The target was a winged helix-turn-helix transcriptional regulator from Bacteria candidate phyla, possibly a single domain of it.

Target sequence: MLLEKQIEKLQKKVRSEESGYPLMFSALGDNGRFAIFKLLTEHKDLCVTDISRILNVSVPAASHQLKVLETAGLVLRERMGQMICYCIKKDDPTVRVLLKMFK

Starting nanobody binder, numbered sequentially along the chain: QVQLQESGGGLVQAGGSLRLSCAASGSTDDVTGVTWYRQAPGKQREWVATMFASGFKLYASSVEGRFTLSRDNAKNTVYLQMNSLKPEDTAVYYCNLSRRGTSYWGQGTQVTVSS

A model of the two together, with the target as the first chain:
């Protein structure tokens, strides 16, 4: 049992705490998006069309899943001429911590 | 931070050849690829060719079979060999490097093809 002062301190800590982890874990909690993210950790020049072909899904479906990962702050979109490709957001400190889990 | 320097432009007669160079300096790890664009006076910039980090190459239909990409990784340089040049190839040629979601541009090099 915690003291009343300890409870009050923890209430303030929980209320003020902000983290990118919930959105990132929610985005990765899907089998397809997890597979996409793992591919991107292993390959730095994957385009939407490559992901569509590897996963055997439509280009719009692959693009949608990549946009969910981008919105979650996990990946970055890159235009390569007429191609759209994605890379891991390596410079983000939270993403760097997550990447340690994907040895 | 990446700096790009294009070179190899000039004046050439139709049917001639030029080799453009795009030399990268600074942080060149994690490059997704290098793309050549060109812009003629009064026209929109157009895509010419892309070299991916894997070595995979794509060309615009207007230049396929005439232009060839190559690279020297030791020099961090991508080359565009331009053969069978036509007057319509006259433009300023720019290289673009994509790294970690950021695009970097050179100043451009002028290519002029006379008939």
């Amino acid at each position: 049992m915690l003291l009343e002062k300890q409870i009050e301190k923890l209430q303030k800590k929980v209320r003020s705490e902000e983290s990118g982890y919930p959105l990132m874990f929610s985005a990765l909690g899907d089998n397809g998006r997890f597979a996409i993210f793992k591919l991107l950790t292993e390959h730095k020049d994957l385009c939407v069309t490559d992901i569509s072909r590897i996963l055997n899904v439509s280009v719009p479906a692959a693009s949608h899943q990549l946009k969910v990962l981008e919105t979650a702050g996990l990946v970055l979109r890159e235009r390569m001429g007429q191609m759209i490709c994605y890379c891991i957001k390596k410079d983000d400190p939270t993403v760097r911590v997550l990447l340690k889990m994907f040895k | 931070q990446v700096q790009l320097q294009e070179s190899g432009g000039g004046l050439v007669q139709a049917g001639g050849s030029l080799r453009l160079s795009c030399a990268a300096s600074g942080s060149t790890d994690d490059v997704t690829g290098v793309t050549w664009y060109r812009q003629a006076p009064g026209k929109q910039r157009e895509w010419v060719a892309t070299m991916f980090a894997s070595g995979f190459k794509l060309y615009a239909s207007s230049v396929e079979g005439r232009f060839t990409l190559s690279r020297d990784n030791a020099k961090n340089t991508v080359y565009l060999q331009m053969n069978s040049l036509k007057p319509e190839d006259t433009a300023v040629y720019y290289c673009n490097l994509s790294r970690r979601g950021t695009s970097y541009w050179g100043q451009g090099t002028q290519v002029t093809v006379s008939s």

All structures and changes in binding were predicted by computation, and none was checked by measurement.

## Round 1: Asp30 to Asn

With Asp30 to Asn in CDR1, the binder was predicted to hold the target far less firmly. Asp30 had formed a salt bridge with the target's Lys90, and the variant could not be placed reliably on the target. Asn keeps the shape of Asp but drops its charge, so the attraction to lysine was probably what mattered. The starting design remained the parent sequence.

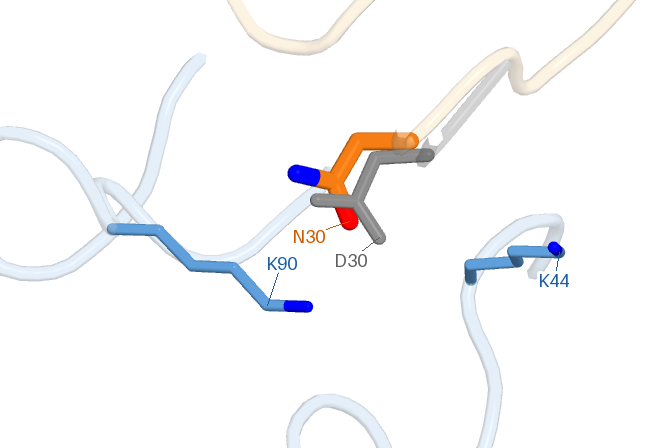
Asp30 to Asn, overlaid on the parent's pose near target Lys44 and Lys90, with the old side chain gray, the new one orange and target residues blue. Throughout, dashed lines are the polar contacts of just the one model drawn; the text counts only contacts that most of the models share.

## Round 2: Ala53 to Gly

When Ala53 to Gly went into CDR2, predicted affinity fell sharply. The alanine had rested against Asp45 in a target loop, whereas the glycine variant had no dependable binding position. Removing the methyl group may have both cost that contact and loosened CDR2, since glycine allows many more backbone conformations. The edit was dropped.

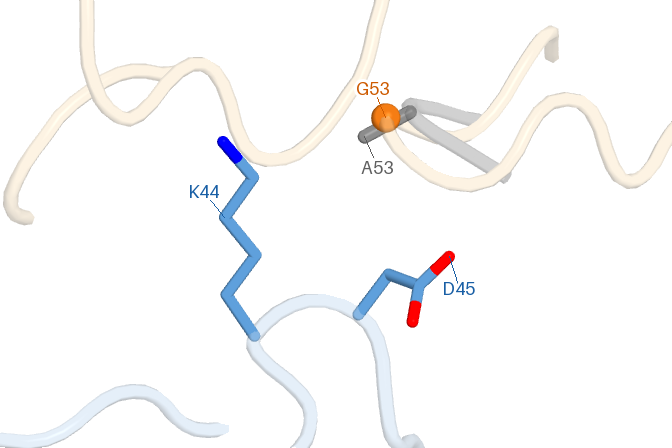
Ala53 to Gly, with target Lys44 and Asp45.

## Round 3: Val31 to Trp

Predicted affinity for Val31 to Trp, in CDR1, was severely compromised. Val31 had only grazed the target's Lys44, and with Trp the arrangement of the complex became uncertain. So slight a contact does not explain the loss, though the bulky ring may have distorted the loop carrying the binder's Asp30. Val31 stayed.

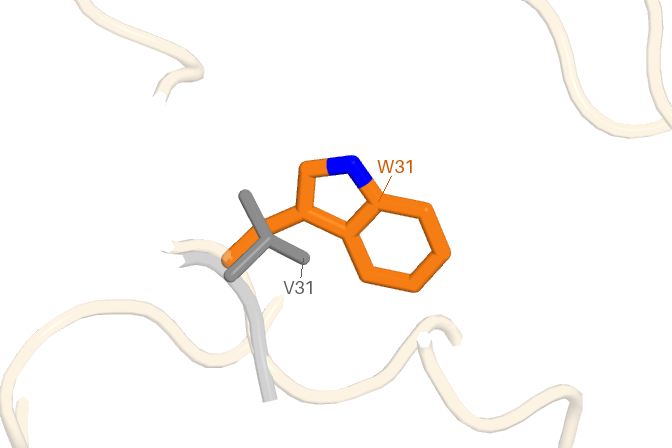
Val31 to Trp, with no target residue near enough to be drawn.

## Round 4: Ser98 to Asp

Ser98 to Asp, in CDR3, seemed to hurt predicted binding badly. Ser98 had lain against Met80 on a target strand, and no convincing complex emerged with Asp. A carboxylate was probably a poor match for a spot between that nonpolar methionine and the target's acidic Glu78. The parent sequence was unchanged.

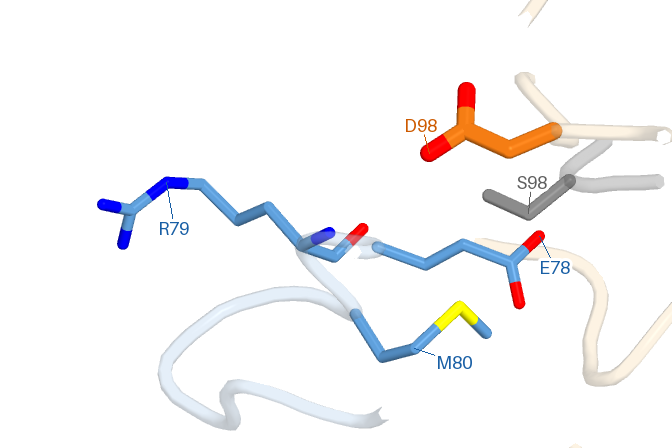
Ser98 to Asp, overlaid on the parent's pose beside target Glu78, Arg79 and Met80.

## Round 5: Arg100 to Gln

With Arg100 to Gln in CDR3, the binder was predicted to hold the target more firmly. Arg100 had made a salt bridge with the target's Asp91. Gln100 instead settled against target Leu76 and Lys90, hydrogen-bonded to the backbone of Ile88 and Lys90, and used its own backbone to bond with Glu78. Elsewhere, the binder's Leu58 lost contact with target Met83.

An amide can both donate and accept hydrogen bonds, which suits exposed backbone, and this closer fit apparently outweighed the lost charge pair. The variant became the parent sequence.

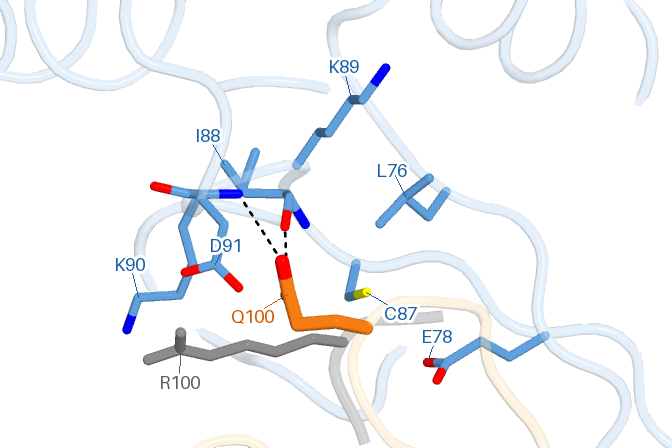
Arg100 to Gln, with target residues including Leu76, Glu78, Ile88, Lys90 and Asp91.

## Round 6: Ser98 to Thr and Arg99 to Gly

When Ser98 to Thr and Arg99 to Gly entered CDR3 together, predicted affinity dropped steeply. Ser98 had touched target Met80, and the backbone of Arg99 had hydrogen-bonded to target Glu78. The variant could not be positioned with any certainty. Thr adds a methyl group, while Gly removes a positive charge and frees the backbone, but this round could not separate their effects. Neither edit was kept.

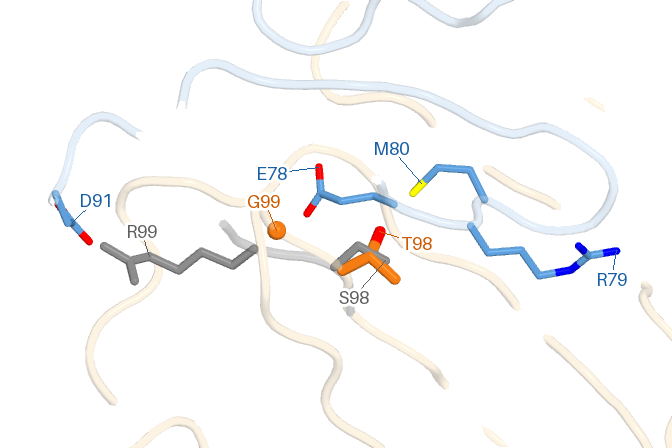
Ser98 to Thr and Arg99 to Gly, overlaid on the parent's pose near target Glu78, Arg79, Met80 and Asp91.

## Round 7: Gln100 to Glu

Predicted affinity for Gln100 to Glu was heavily compromised. Gln100 had bonded to the target backbone at Ile88 and Lys90, while the Glu variant lacked a trustworthy pose. Glu is nearly the same size, but its charged side chain cannot donate a hydrogen bond to a backbone carbonyl, and it may also have been repelled by target Glu78 and Asp91. Gln100 was retained.

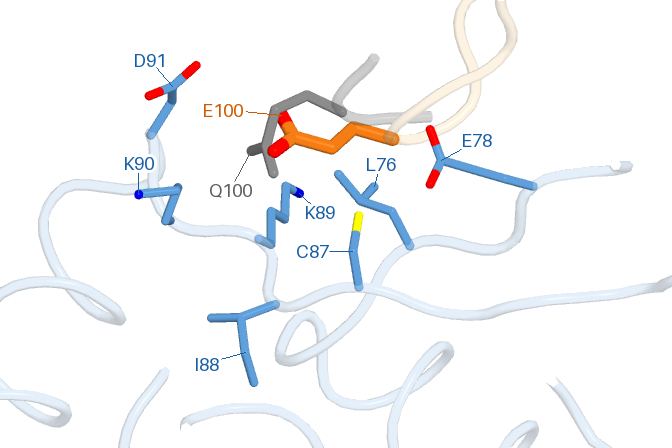
Gln100 to Glu, overlaid on the parent's pose among target residues including Leu76, Glu78, Ile88, Lys90 and Asp91.

## Round 8: Gln100 to Val

Gln100 to Val appeared to hurt predicted binding greatly. The parent's glutamine had combined contact with target Leu76 and Lys90 with hydrogen bonding, and with Val the binding mode was left unresolved. Valine is short and has no polar tip, so it presumably could neither reach nor satisfy the target backbone. Together with the Glu result, this suggested that the site wanted a long, neutral, polar side chain. The edit was discarded.

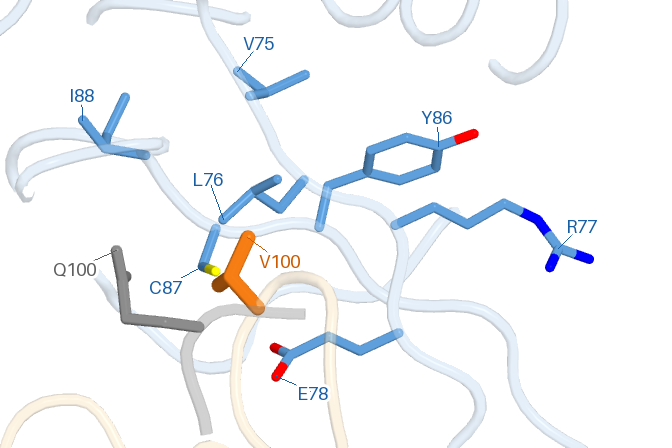
Gln100 to Val, overlaid on the parent's pose near target residues including Leu76, Glu78, Cys87 and Ile88.

## Round 9: Val31 to Leu

With Val31 to Leu in CDR1, the binder was predicted to hold the target less firmly. Neither residue made lasting contact with the target, but the neighbours changed. The binder's Asp30 lost its contact and salt bridge with target Lys90, and its Thr32 traded a hydrogen bond to Glu78 for one to Asp45. Binder Leu58 also regained contact with Met83.

As with Trp, a larger side chain here may have shifted CDR1, suggesting that a residue can matter through how it positions others. The parent sequence kept Val31.

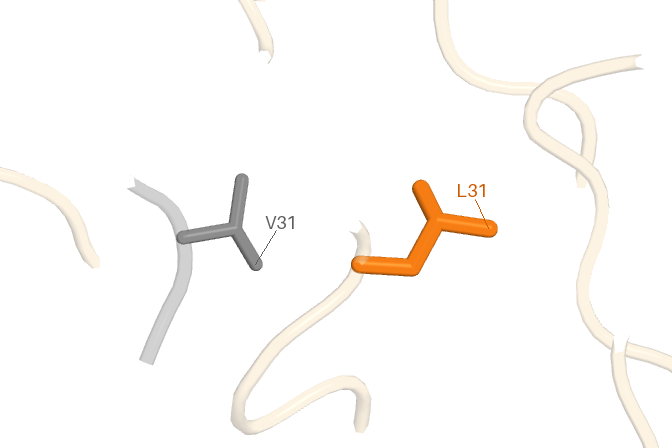
Val31 to Leu, with the old binder overlaid on the new pose and no target residue near enough to be drawn.

## Round 10: Ser98 to Leu and Thr102 to Asp

When Ser98 to Leu and Thr102 to Asp were put into CDR3, predicted affinity fell a long way. Ser98 had sat against target Met80, and Thr102 had lightly brushed target Glu78. The variant yielded no credible complex. Leu may have been too large for the space, or Asp may have been repelled by Glu78, and neither could be singled out. Both were dropped.

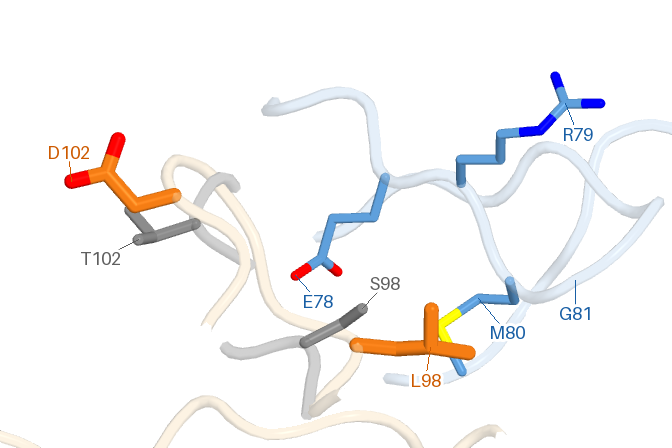
Ser98 to Leu and Thr102 to Asp, overlaid on the parent's pose near target Glu78, Arg79, Met80 and Gly81.

## Round 11: Arg99 to Glu

Predicted affinity for Arg99 to Glu, in CDR3, was badly compromised. Arg99 had bonded to target Glu78 through its backbone, and the variant's placement was unreliable. Glu could in principle make the same backbone bond, so the likelier cause was the reversal of charge near the target's acidic Glu78 and Asp91. Arg99 stayed.

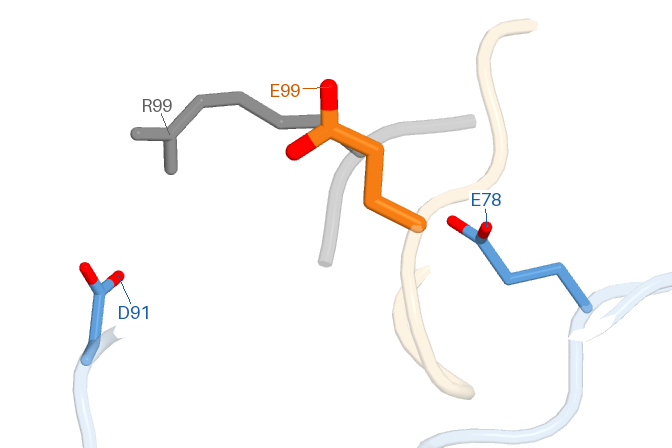
Arg99 to Glu, overlaid on the parent's pose near target Glu78 and Asp91.

## Round 12: Asp29 to Glu

Asp29 to Glu, in CDR1, seemed about neutral for predicted binding. Neither side chain engaged the target consistently. The edit kept the charge and added only a methylene group, which this position apparently tolerated. It was not carried forward.

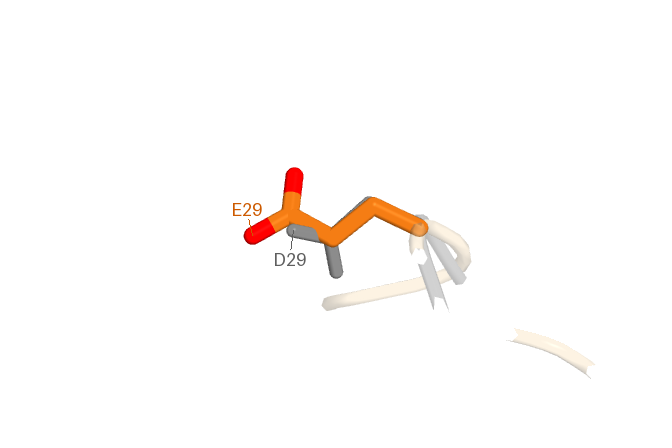
Asp29 to Glu, with no target residue near enough to be drawn.

## Round 13: Val34 to Trp and Gly101 to Asn

With Val34 to Trp in CDR1 and Gly101 to Asn in CDR3, the binder was predicted to hold the target much less firmly. Val34 had made only glancing contact with target Met80, while the backbone of Gly101 had hydrogen-bonded to target Glu78. No dependable pose was found for the variant. Both edits added bulk, and either might have kept the binder from lying close to that target strand. Neither was adopted.

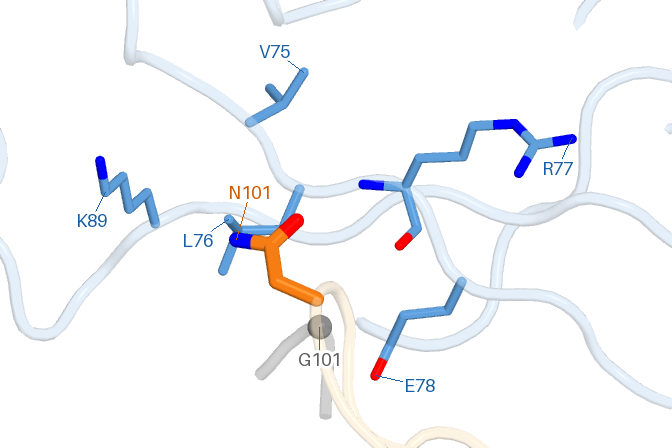
Gly101 to Asn, overlaid on the parent's pose near target residues including Leu76, Arg77, Glu78 and Lys89.

## Round 14: Thr35 to Gln and Ser98 to Thr

When Thr35 to Gln in CDR1 was combined with Ser98 to Thr in CDR3, predicted affinity rose. Thr35 had scarcely reached target Met80 and Gly81, whereas Gln35 lay against Met80 and hydrogen-bonded to the backbone of Arg79 and Gly81. Thr98 kept the serine's contact with target Met80 and added contact with Glu78. The binder's Arg99 lost its backbone bond to Glu78.

The longer amide and the extra methyl group could both have improved the fit, so the credit belonged to the pair. Since Thr98 was tolerated here, Gly99 became the likelier cause of the loss in round 6. Both edits entered the parent sequence.

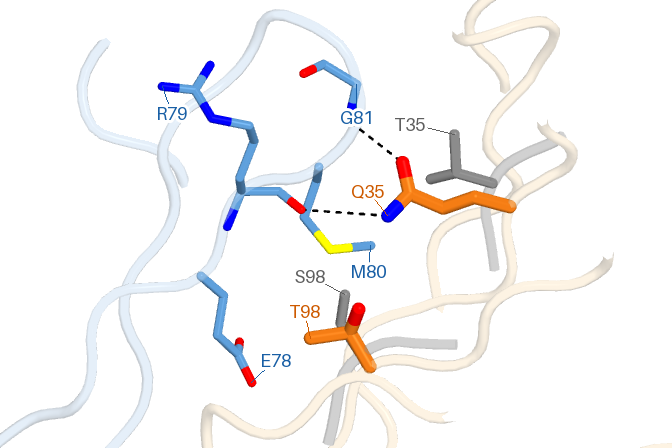
Thr35 to Gln and Ser98 to Thr, with target Glu78, Arg79, Met80 and Gly81.

## Round 15: Thr50 to Ile

Predicted affinity for Thr50 to Ile, in CDR2, was severely compromised. Both side chains touched target Met80. With Ile, however, the binder's Gln35 lost its bond to the backbone of target Arg79, and its Thr32 no longer rested against Glu78. Contacts gained between binder Leu58 and target Met83, and between binder Gln100 and target Asp91, did not compensate.

Ile might seem a natural partner for methionine, but its extra bulk may have displaced Gln35. These modest shifts only partly explained so large a loss. Thr50 was retained.

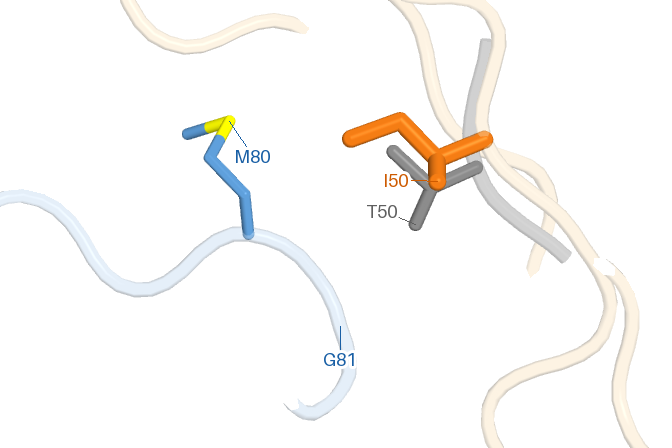
Thr50 to Ile, with target Met80 and Gly81.

## Round 16: Arg99 to Leu

Arg99 to Leu appeared to hurt predicted binding. In this parent sequence Arg99 formed a salt bridge with target Asp91, while Leu99 had no persistent contact with the target. The binder's Thr98 also came away from Glu78 and Met80, and its Thr32 from Glu78. Binder Asp29 and Thr32 gained hydrogen bonds to target Lys44, and Leu58 touched Met83, but these did not make up the difference.

Every replacement tried at position 99 had removed the positive charge, which probably helped hold CDR3 against this acidic patch. The edit was dropped.

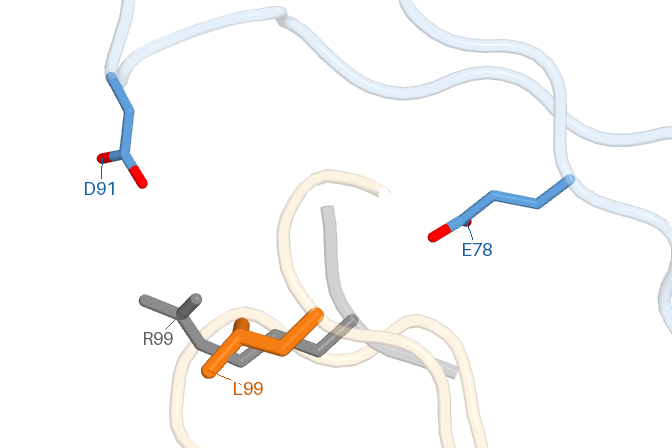
Arg99 to Leu, with target Glu78 and Asp91.

## Round 17: Phe56 to Arg

With Phe56 to Arg in CDR2, the binder was predicted to hold the target more firmly. Phe56 had made no sustained contact. Arg56 lay along target Asp45, hydrogen-bonded to its backbone and formed a salt bridge with Asp50 on a target helix. The binder's Ser54 exchanged its backbone bond to Asp45 for contact with that residue, and its Gln100 came to touch Asp91.

A long, positively charged side chain apparently reached acidic surface that the aromatic ring had left unused. The edit was carried forward.

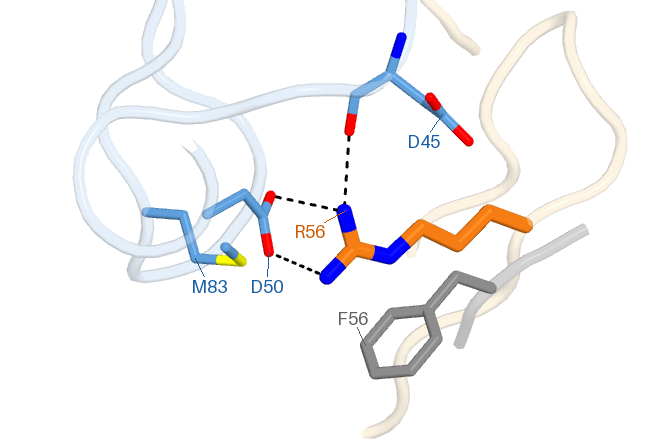
Phe56 to Arg, with target Asp45, Asp50 and Met83.

## The resulting design

The best design overall came from round 17 and carried Thr35 to Gln, Phe56 to Arg, Ser98 to Thr and Arg100 to Gln. It was predicted to bind far better than the starting nanobody, and its interface was modelled with confidence.

Final sequence: QVQLQESGGGLVQAGGSLRLSCAASGSTDDVTGVQWYRQAPGKQREWVATMFASGRKLYASSVEGRFTLSRDNAKNTVYLQMNSLKPEDTAVYYCNLTRQGTSYWGQGTQVTVSS

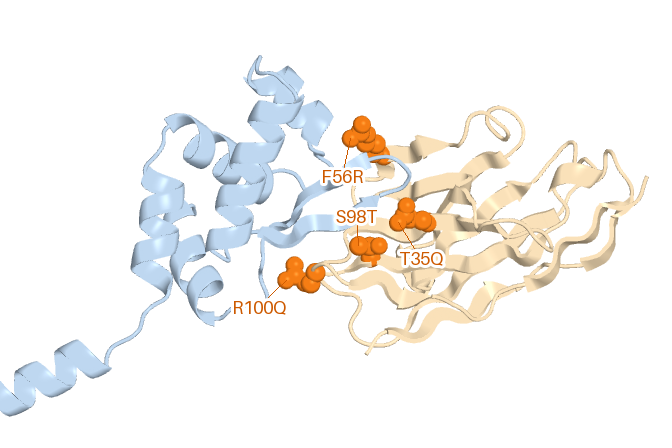
The whole final complex, with the target pale blue, the binder pale orange and side chains that differ from the start as orange spheres.

## What the predictions favored

The modelled interface centred on the target strand bearing Glu78 and Met80. Binder Thr32, Gln35, Phe52 and Thr98 surrounded Met80, with Phe52 also covering target Asp45, Cys47 and Cys85, and framework Trp47 lying against target Gly81 and Gln82. The predictions favored small, neutral side chains at binder positions 50 and 98, and glutamines at 35 and 100, where an amide could reach the target's backbone. The backbones of binder Gln100 and Gly101 bonded to Glu78.

Around that centre, they favored matched charges: binder Asp30 against target Lys44 and Lys90, despite the nearby Asp91, binder Arg56 against Asp50, and binder Arg99 against Asp91. Binder Ser54 added a hydrogen bond to Asp45. A salt bridge was not always the preferred option, as Gln outperformed Arg at position 100.

The predictions argued against acidic residues at binder positions 98 to 100, removing the charge at 30 or 99, enlarging Val31 or Thr50, and trimming Ala53 to Gly. Larger residues at 34 and 101, Leu at 98 and Asp at 102 were also suspect, though they were only tried in pairs.